A methionine on a helix lies in the middle of this binding site, which also takes in the N-terminal tail and a loop rich in leucine and proline. The target is UPF0102 protein A3A24_02430 from Candidatus Buchananbacteria, and the binder is a nanobody. All structures and binding outcomes here are computed, not measured.

Target sequence: MINKNTGRLGENMAAEYLRTNGYHILRRNYHVRGGEIDIIAKQNQTLVFIEVKTRRQNAGGYPEEAVTPKKLKRMDLAIQNYLMQKRQPPKEMRIDVISIELDKLPLPRIHHLKNITLEQTCSF

Starting nanobody, the first working design: QVQLQESGGGLVQAGGSLRLSCAASGSVTSKSVMGWYRQAPGKQREFVAISFLGETDYAGSVKGRFTISRDNAKNTVYLQMNSLEPEDTAVYYCNVYNFRPDYWGQGTQVTVSA

In silico complex, binder last:
């Protein structure tokens, strides 16, 4: 069970991880009707849309759960809305997942999964 | 490079309180993650509490009894432990994480007698 403080803690960690690793944060908590993106960042010329997952306590055999098809559709809606407000389309863009395990050693354990696709989480 | 110094451990009777301190020096900033972990004899090291950018979180077994706090001006993190139980007996470790290799203290013993 994750409370509101745990989610904020994870998002703050993801943002600082990104800054430390050369990303430029453009937006956090971008919301539109029916869609949302936790972090929008830029790495060089690439626009990166990031889902942050904060976890506790998993003797995880499977290292990461993919973002659900429903979540990807919500992200896509927000991405399209964000892009419609730009004068120029980005040259490159991708969707990433940052998974943060607050109670693993070493703590925090951060897994940055780059360039996920709907094929990985949705068979439509 | 970070150096960590834990203090405040000791022997206390069940129901009692202790306050642990961890002074950090070196490359520690307000953007560092600071936390407490513990390891009881024969068990794996486990999470106790974490503090980052004004947010805190706790292991379920200590929530409501333990309080983490920090003083960024002194680069010091504290753990106020109330209502101590024998199950809290462990070596308590301080940790600092800068989103690079983490740093650990040497530990401070806490023993809770029945």
């Amino acid at each position: 069970m994750i409370n509101k403080n745990t989610g904020r803690l994870g998002e703050n960690m993801a943002a600082e991880y990104l800054r430390t690793n050369g990303y430029h944060i453009l937006r956090r908590n971008y919301h539109v009707r029916g869609g949302e993106i936790d972090i929008i960042a830029k790495q060089n010329q690439t626009l990166v849309f990031i889902e942050v997952k904060t976890r506790r306590q998993n003797a995880g055999g499977y290292p990461e759960e993919a973002v659900t098809p429903k979540k990807l559709k919500r992200m896509d809606l927000a991405i399209q809305n964000y892009l419609m407000q730009k004068r120029q389309p980005p040259k490159e863009m991708r969707i990433d997942v940052i998974s943060i395990e607050l109670d693993k050693l070493p703590l925090p354990r951060i897994h940055h999964l780059k360039n996920i696709t709907l094929e990985q989480t949705c068979s439509f | 490079q970070v150096q960590l110094q834990e203090s405040g451990g000791g022997l206390v009777q069940a129901g009692g309180s202790l306050r642990l301190s961890c002074a950090a020096s070196g490359s520690v900033t307000s953007k560092s993650v600071m936390g407490w972990y513990r390891q009881a004899p024969g068990k794996q090291r486990e999470f106790v509490a974490i503090s980052f950018l004004g947010e805190t979180d706790y292991a379920g077994s200590v929530k409501g009894r333990f309080t983490i706090s920090r003083d960024n001006a002194k680069n010091t993190v504290y753990l106020q432990m109330n209502s101590l139980e024998p199950e809290d007996t462990a070596v308590y470790y301080c940790n600092v994480y800068n989103f690079r290799p983490d740093y650990w203290g040497q530990g401070t013993q806490v023993t809770v007698s029945a």

Numbering runs sequentially along each chain, following no antibody scheme. Swaps are always in the binder.

Should I worry that Tyr58→His + Tyr97→Ala + Phe99→Ala might wreck binding? Tyr58 makes a backbone hydrogen bond with target Arg56. In CDR3, Tyr97 rests on target Leu107 and Pro108, and Phe99 on target Met13, Glu16, Tyr17 and Ile110.

Prediction: Yes, binding should worsen, and no reliable pose emerges. Two alanines probably leave bare the surface that the rings cover.

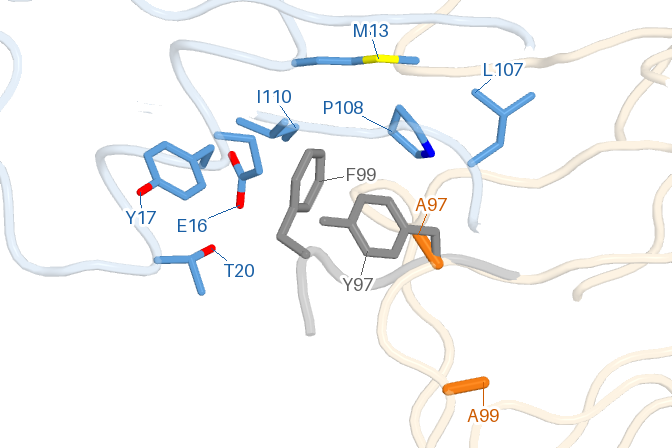
Phe99→Ala and Tyr97→Ala overlaid on the earlier pose, with old side chains gray, new ones orange, and target residues including Met13 and Leu107 blue. Throughout, dashed lines are the polar contacts of just the one model drawn; the text follows the consensus of the predictions, so the two can differ.

What's the binding outcome of Phe52→Glu + Tyr97→Trp? Phe52, in CDR2, lies against target Leu9, Asn12, Met13 and Glu16, while Tyr97 meets the target's Leu107 loop.

Prediction: A large reduction, with the binder's placement uncertain. Either a charge on the helix face or a bulkier ring at the loop could be responsible.

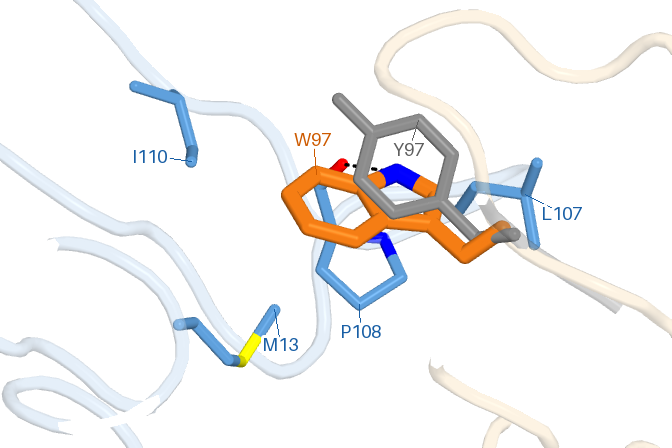
Tyr97→Trp beside target Leu107, Pro108 and Ile110.

If we make Phe99→Glu, do we lose predicted affinity? This ring bridges the target's helix and its strand residue Ile110.

Prediction: Yes, modelled affinity falls, and the pose is unresolved. A carboxylate likely suits this largely nonpolar patch poorly, especially beside target Glu16.

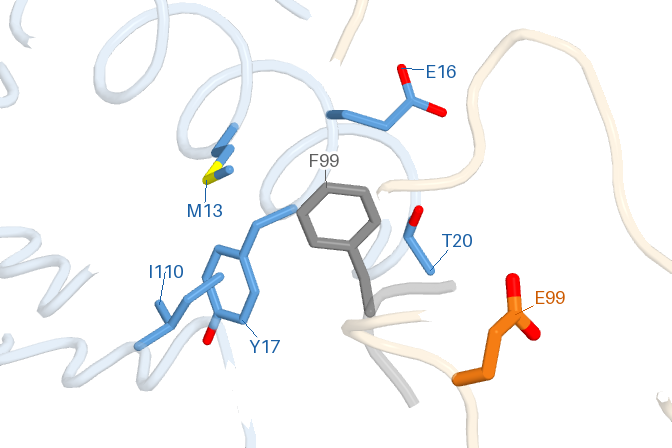
Phe99→Glu overlaid on the earlier pose, near target Met13, Glu16 and Tyr17.

What's the verdict on Phe52→Glu alone, replacing the ring that covers target Leu9 and Met13?

Prediction: Strongly unfavourable, with much weaker binding expected and no dependable pose. This swap suffices for a large loss without Trp97, probably because it trades hydrophobic contact for a charge near target Glu16.

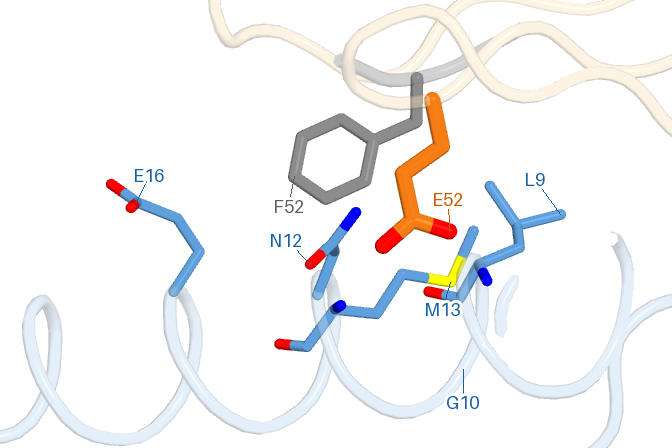
Phe52→Glu overlaid on the earlier pose, against target Leu9, Met13 and Glu16.

Is the target predicted to be bound less tightly after Phe52→Trp + Asp57→Trp + Phe99→Tyr + Arg100→Leu? Both phenylalanines touch target Met13. Asp57 hydrogen-bonds to target Thr6 and pairs with target Arg56, while Arg100 grazes target Thr20.

Prediction: Yes, far less tightly in the model, which finds no convincing pose. Crowding from larger rings and removal of a salt bridge are plausible causes.

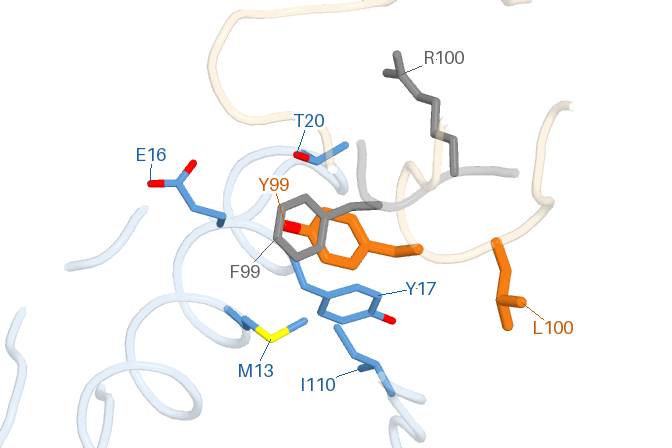
Phe99→Tyr and Arg100→Leu near target Met13, Tyr17 and Thr20.

Would you keep Val33→Met + Ile50→Val + Glu55→Tyr + Phe99→Leu or drop it? Val33, Ile50 and Phe99 all contact target Met13, and Glu55 forms a salt bridge with target Arg8.

Prediction: Drop it; computed binding suffers. The new contacts are uncertain, but reshaping the fit around Met13 or removing Arg8's partner may explain the loss.

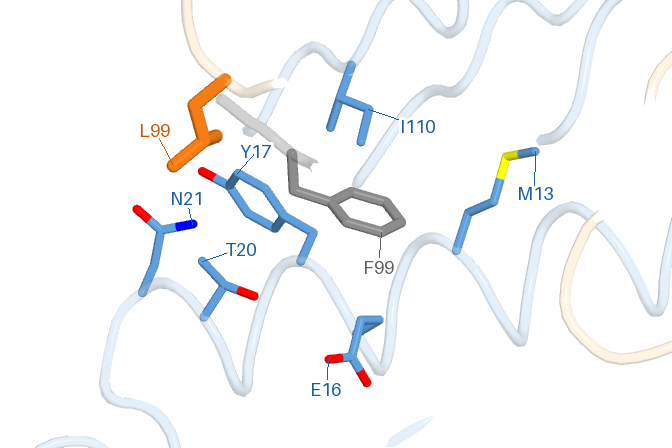
Phe99→Leu overlaid on the earlier pose, near target Met13, Tyr17 and Ile110.

Is there reason to fear Tyr58→Asp + Asn95→Asp + Tyr97→Glu + Phe99→Val? Tyr58 bonds to target Arg56, Asn95 skims target Leu107, and the two CDR3 rings cover the target's loop and helix.

Prediction: Yes, binding is expected to weaken, with no settled pose. Acids probably make poor neighbours for the nonpolar loop, and valine has less reach than phenylalanine.

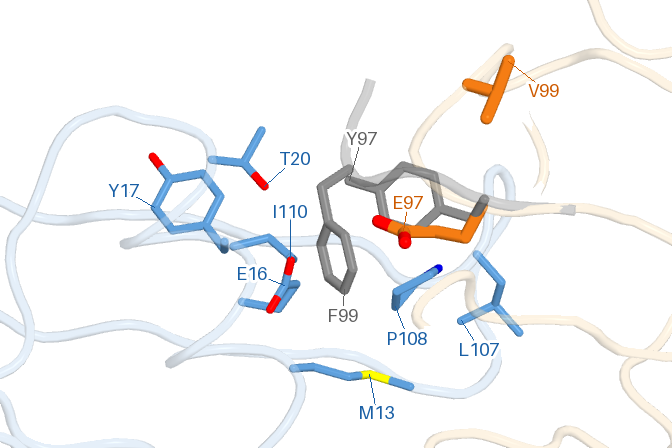
Phe99→Val and Tyr97→Glu overlaid on the earlier pose, near target Met13, Leu107 and Pro108.

What happens to binding with Ile50→Tyr + Tyr97→Met + Phe99→Val + Asp102→Ile? Ile50 and Phe99 meet target Met13, Tyr97 meets target Leu107, and Asp102 leans on target Pro106.

Prediction: A steep reduction, without a trustworthy pose. Losing both CDR3 rings may combine with crowding at binder position 50.

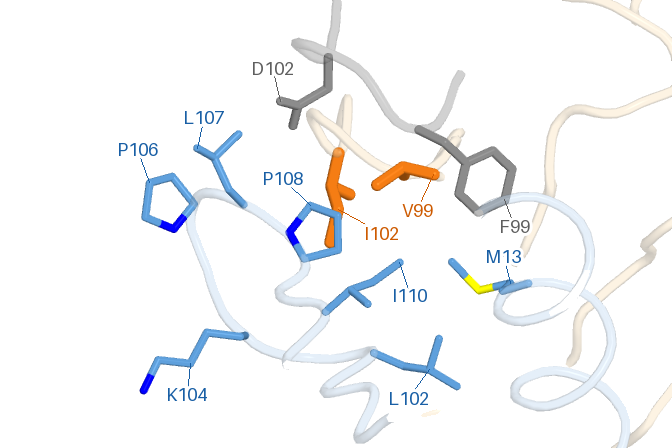
Phe99→Val and Asp102→Ile with target Met13, Pro106 and Leu107.

Is Gly54→Glu expected to cost affinity? This CDR2 glycine has no lasting contact with the target.

Prediction: No, modelled affinity rises, and this becomes the working design. Glu54 makes no stable contact either, so the contacts leave the gain unexplained.

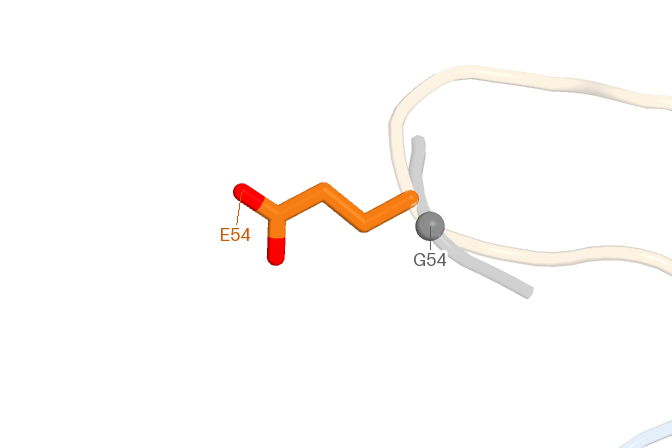
Gly54→Glu, with no target residue close enough to draw.

What's the verdict on Glu55→Asp + Thr56→Tyr + Pro101→Val? Glu55 touches target Leu9 and pairs with target Arg8, Thr56 brushes target Asn5, and Pro101 has no regular partner.

Prediction: Favourable; binding should improve, and all three swaps carry forward. Asp55 keeps the old contacts and adds a hydrogen bond to target Asn12. Tyr56 lies against target Lys4, and binder Arg100 settles on target Thr20. The added CDR2 contacts plausibly help, though no swap is tested alone.

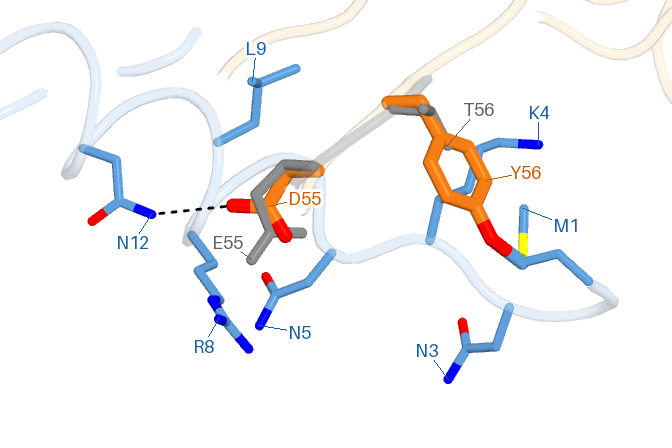
Glu55→Asp and Thr56→Tyr with target Lys4, Arg8 and Asn12.

Will the modelled grip loosen after Glu54→Ser + Asp55→Glu + Tyr56→Thr + Val101→Pro? Asp55 engages target Arg8, Leu9 and Asn12, and Tyr56 target Lys4. The other two lack steady partners.

Prediction: Yes, the computed grip is far looser. The Arg8 salt bridge survives, but the Asn12 bond and Lys4 packing go. Those losses may matter, as may giving up Glu54.

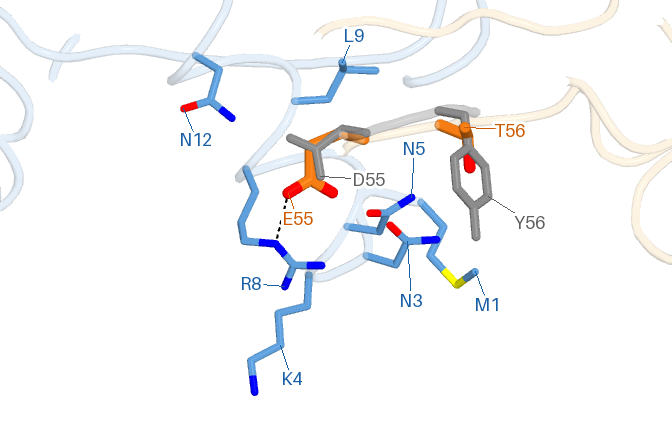
Asp55→Glu and Tyr56→Thr with target Lys4, Arg8 and Asn12.

Keep or drop Tyr58→Ser? In the working design, this tyrosine only grazes target Arg56.

Prediction: Keep it; modelled binding improves. Ser58 makes a backbone hydrogen bond with Arg56. Binder Glu54 and Tyr56 bond backbone to backbone with target Asn3, and Tyr56 reaches target Ile2, although Asp55 loses its bond to target Asn12. Removing the ring seems to let CDR2 lie along the target's tail.

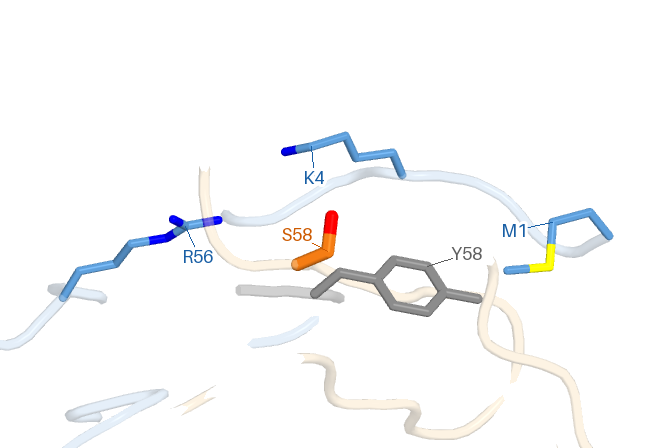
Tyr58→Ser near target Lys4 and Arg56.

Should Glu54→Val + Ser58→Thr + Asn95→Leu + Tyr97→Ser worry me? Glu54 bonds to target Asn3 and Ser58 to target Arg56, while Asn95 and Tyr97 now contact target Arg109.

Prediction: Yes, binding is expected to worsen sharply. Val54 and Thr58 lose their contacts, Leu95 meets target Leu107, and Ser97 only skims that loop. The loosened CDR2 and the missing ring are likely contributors.

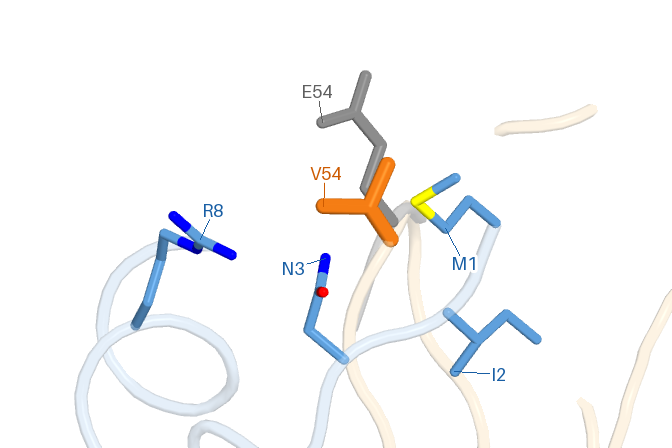
Glu54→Val near target Ile2, Asn3 and Arg8.

What's the outcome of Thr29→Ser + Val33→Ala + Leu53→Lys + Asp102→Lys? Thr29 has no steady partner, Val33 touches target Met13, and Leu53 target Asn12. Asp102 now rests on target Leu107 and pairs with target Arg109.

Prediction: An improvement, giving a new working design. Lys102 hydrogen-bonds to the backbone of target Pro106 and Pro108, and framework residues Tyr37 and Arg45 shift from target Leu105 to Leu107. Ala33 scarcely reaches Met13, Lys53 keeps Asn12 but nears the like-charged target Arg19, and binder Asp57 loses its salt bridge. A better hold on the loop, whose carbonyls suit a lysine, may outweigh these costs.

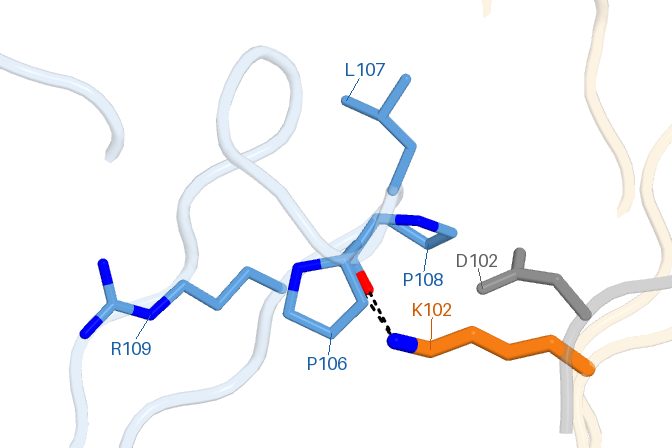
Asp102→Lys against target Pro106, Leu107, Pro108 and Arg109.

If we make Asp55→Ser + Asn95→Leu, do we lose predicted affinity? Asp55 touches target Asn5 and Leu9 and pairs with target Arg8. Asn95 just brushes target Leu107 and Pro108.

Prediction: No, we should gain it, and both swaps join the working design. Leu95 sits on Pro108. Ser55 still touches Arg8 and Leu9 without the salt bridge, while binder Glu54 gains a hydrogen bond to target Asn12. Nonpolar packing and rearranged polar contacts could both contribute.

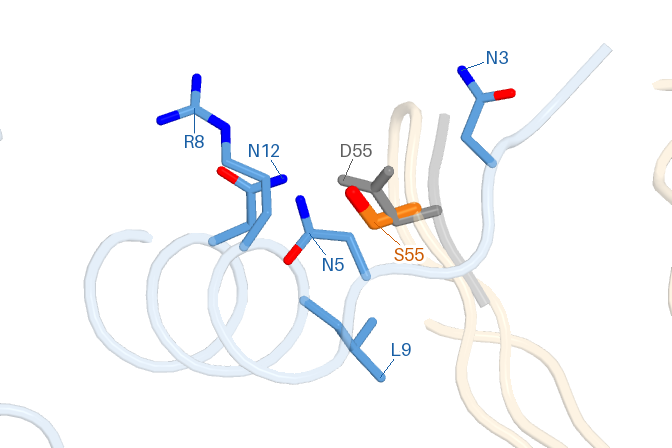
Asp55→Ser beside target Arg8, Leu9 and Asn12.

What's the verdict on Lys31→Trp + Glu54→Phe + Tyr97→Ile + Asn98→Ser? Lys31 touches target Glu16, and Glu54 holds target Asn3, Arg8 and Asn12. Tyr97 covers target Pro108 and Ile110, and Asn98 grazes target Thr20.

Prediction: Very unfavourable, with much weaker computed binding. The binder adopts a different pose, putting Trp31 on target Ile79 and Met93, and Phe54 on target Leu72 and Leu118. Losing Glu54's polar links while adding exposed aromatics may encourage the move.

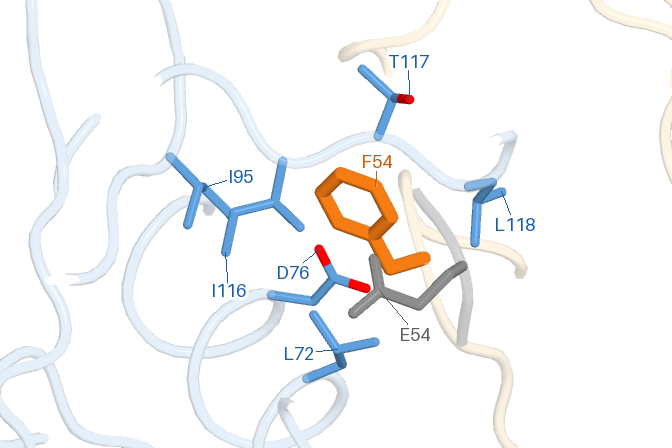
Glu54→Phe near target Leu72, Asp76 and Leu118, with the old binder overlaid on the new pose.

The best design overall is the one completed by Asp55→Ser + Asn95→Leu, predicted to bind far better than the start, with a confidently modelled interface: QVQLQESGGGLVQAGGSLRLSCAASGSVSSKSAMGWYRQAPGKQREFVAISFKESYDSAGSVKGRFTISRDNAKNTVYLQMNSLEPEDTAVYYCLVYNFRVKYWGQGTQVTVSA

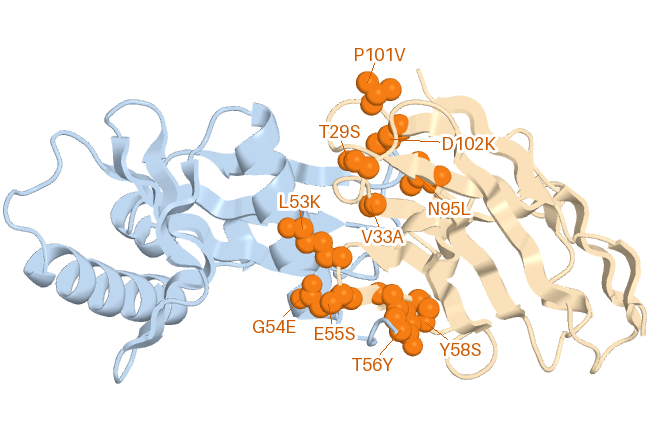
The final complex, with the target pale blue, the binder pale orange and side chains changed from the start as orange spheres.

What does this target want from a binder?

The predictions favour phenylalanines at binder positions 52 and 99, both against target Met13. The target's Leu107 loop suits Leu95, Tyr97 and the hydrogen-bond donor Lys102, backed by framework Tyr37, Arg45 and Trp104, though none of these is tested alone.

In CDR2, glutamate at 54 and a small serine at 58 each improve predicted binding on their own. Binder Tyr56 lines the target's tail, and Asp57 ends up paired with target Lys4 and Arg56. Position 55 can be a small neutral residue, with Glu54 partnering target Arg8 instead.

The predictions most clearly disfavour glutamate at 52 or 99. Every variant replacing Phe52, Tyr97 or Phe99 fares worse, as do both with a hydrophobic residue at 54, although most of that evidence comes from combined swaps.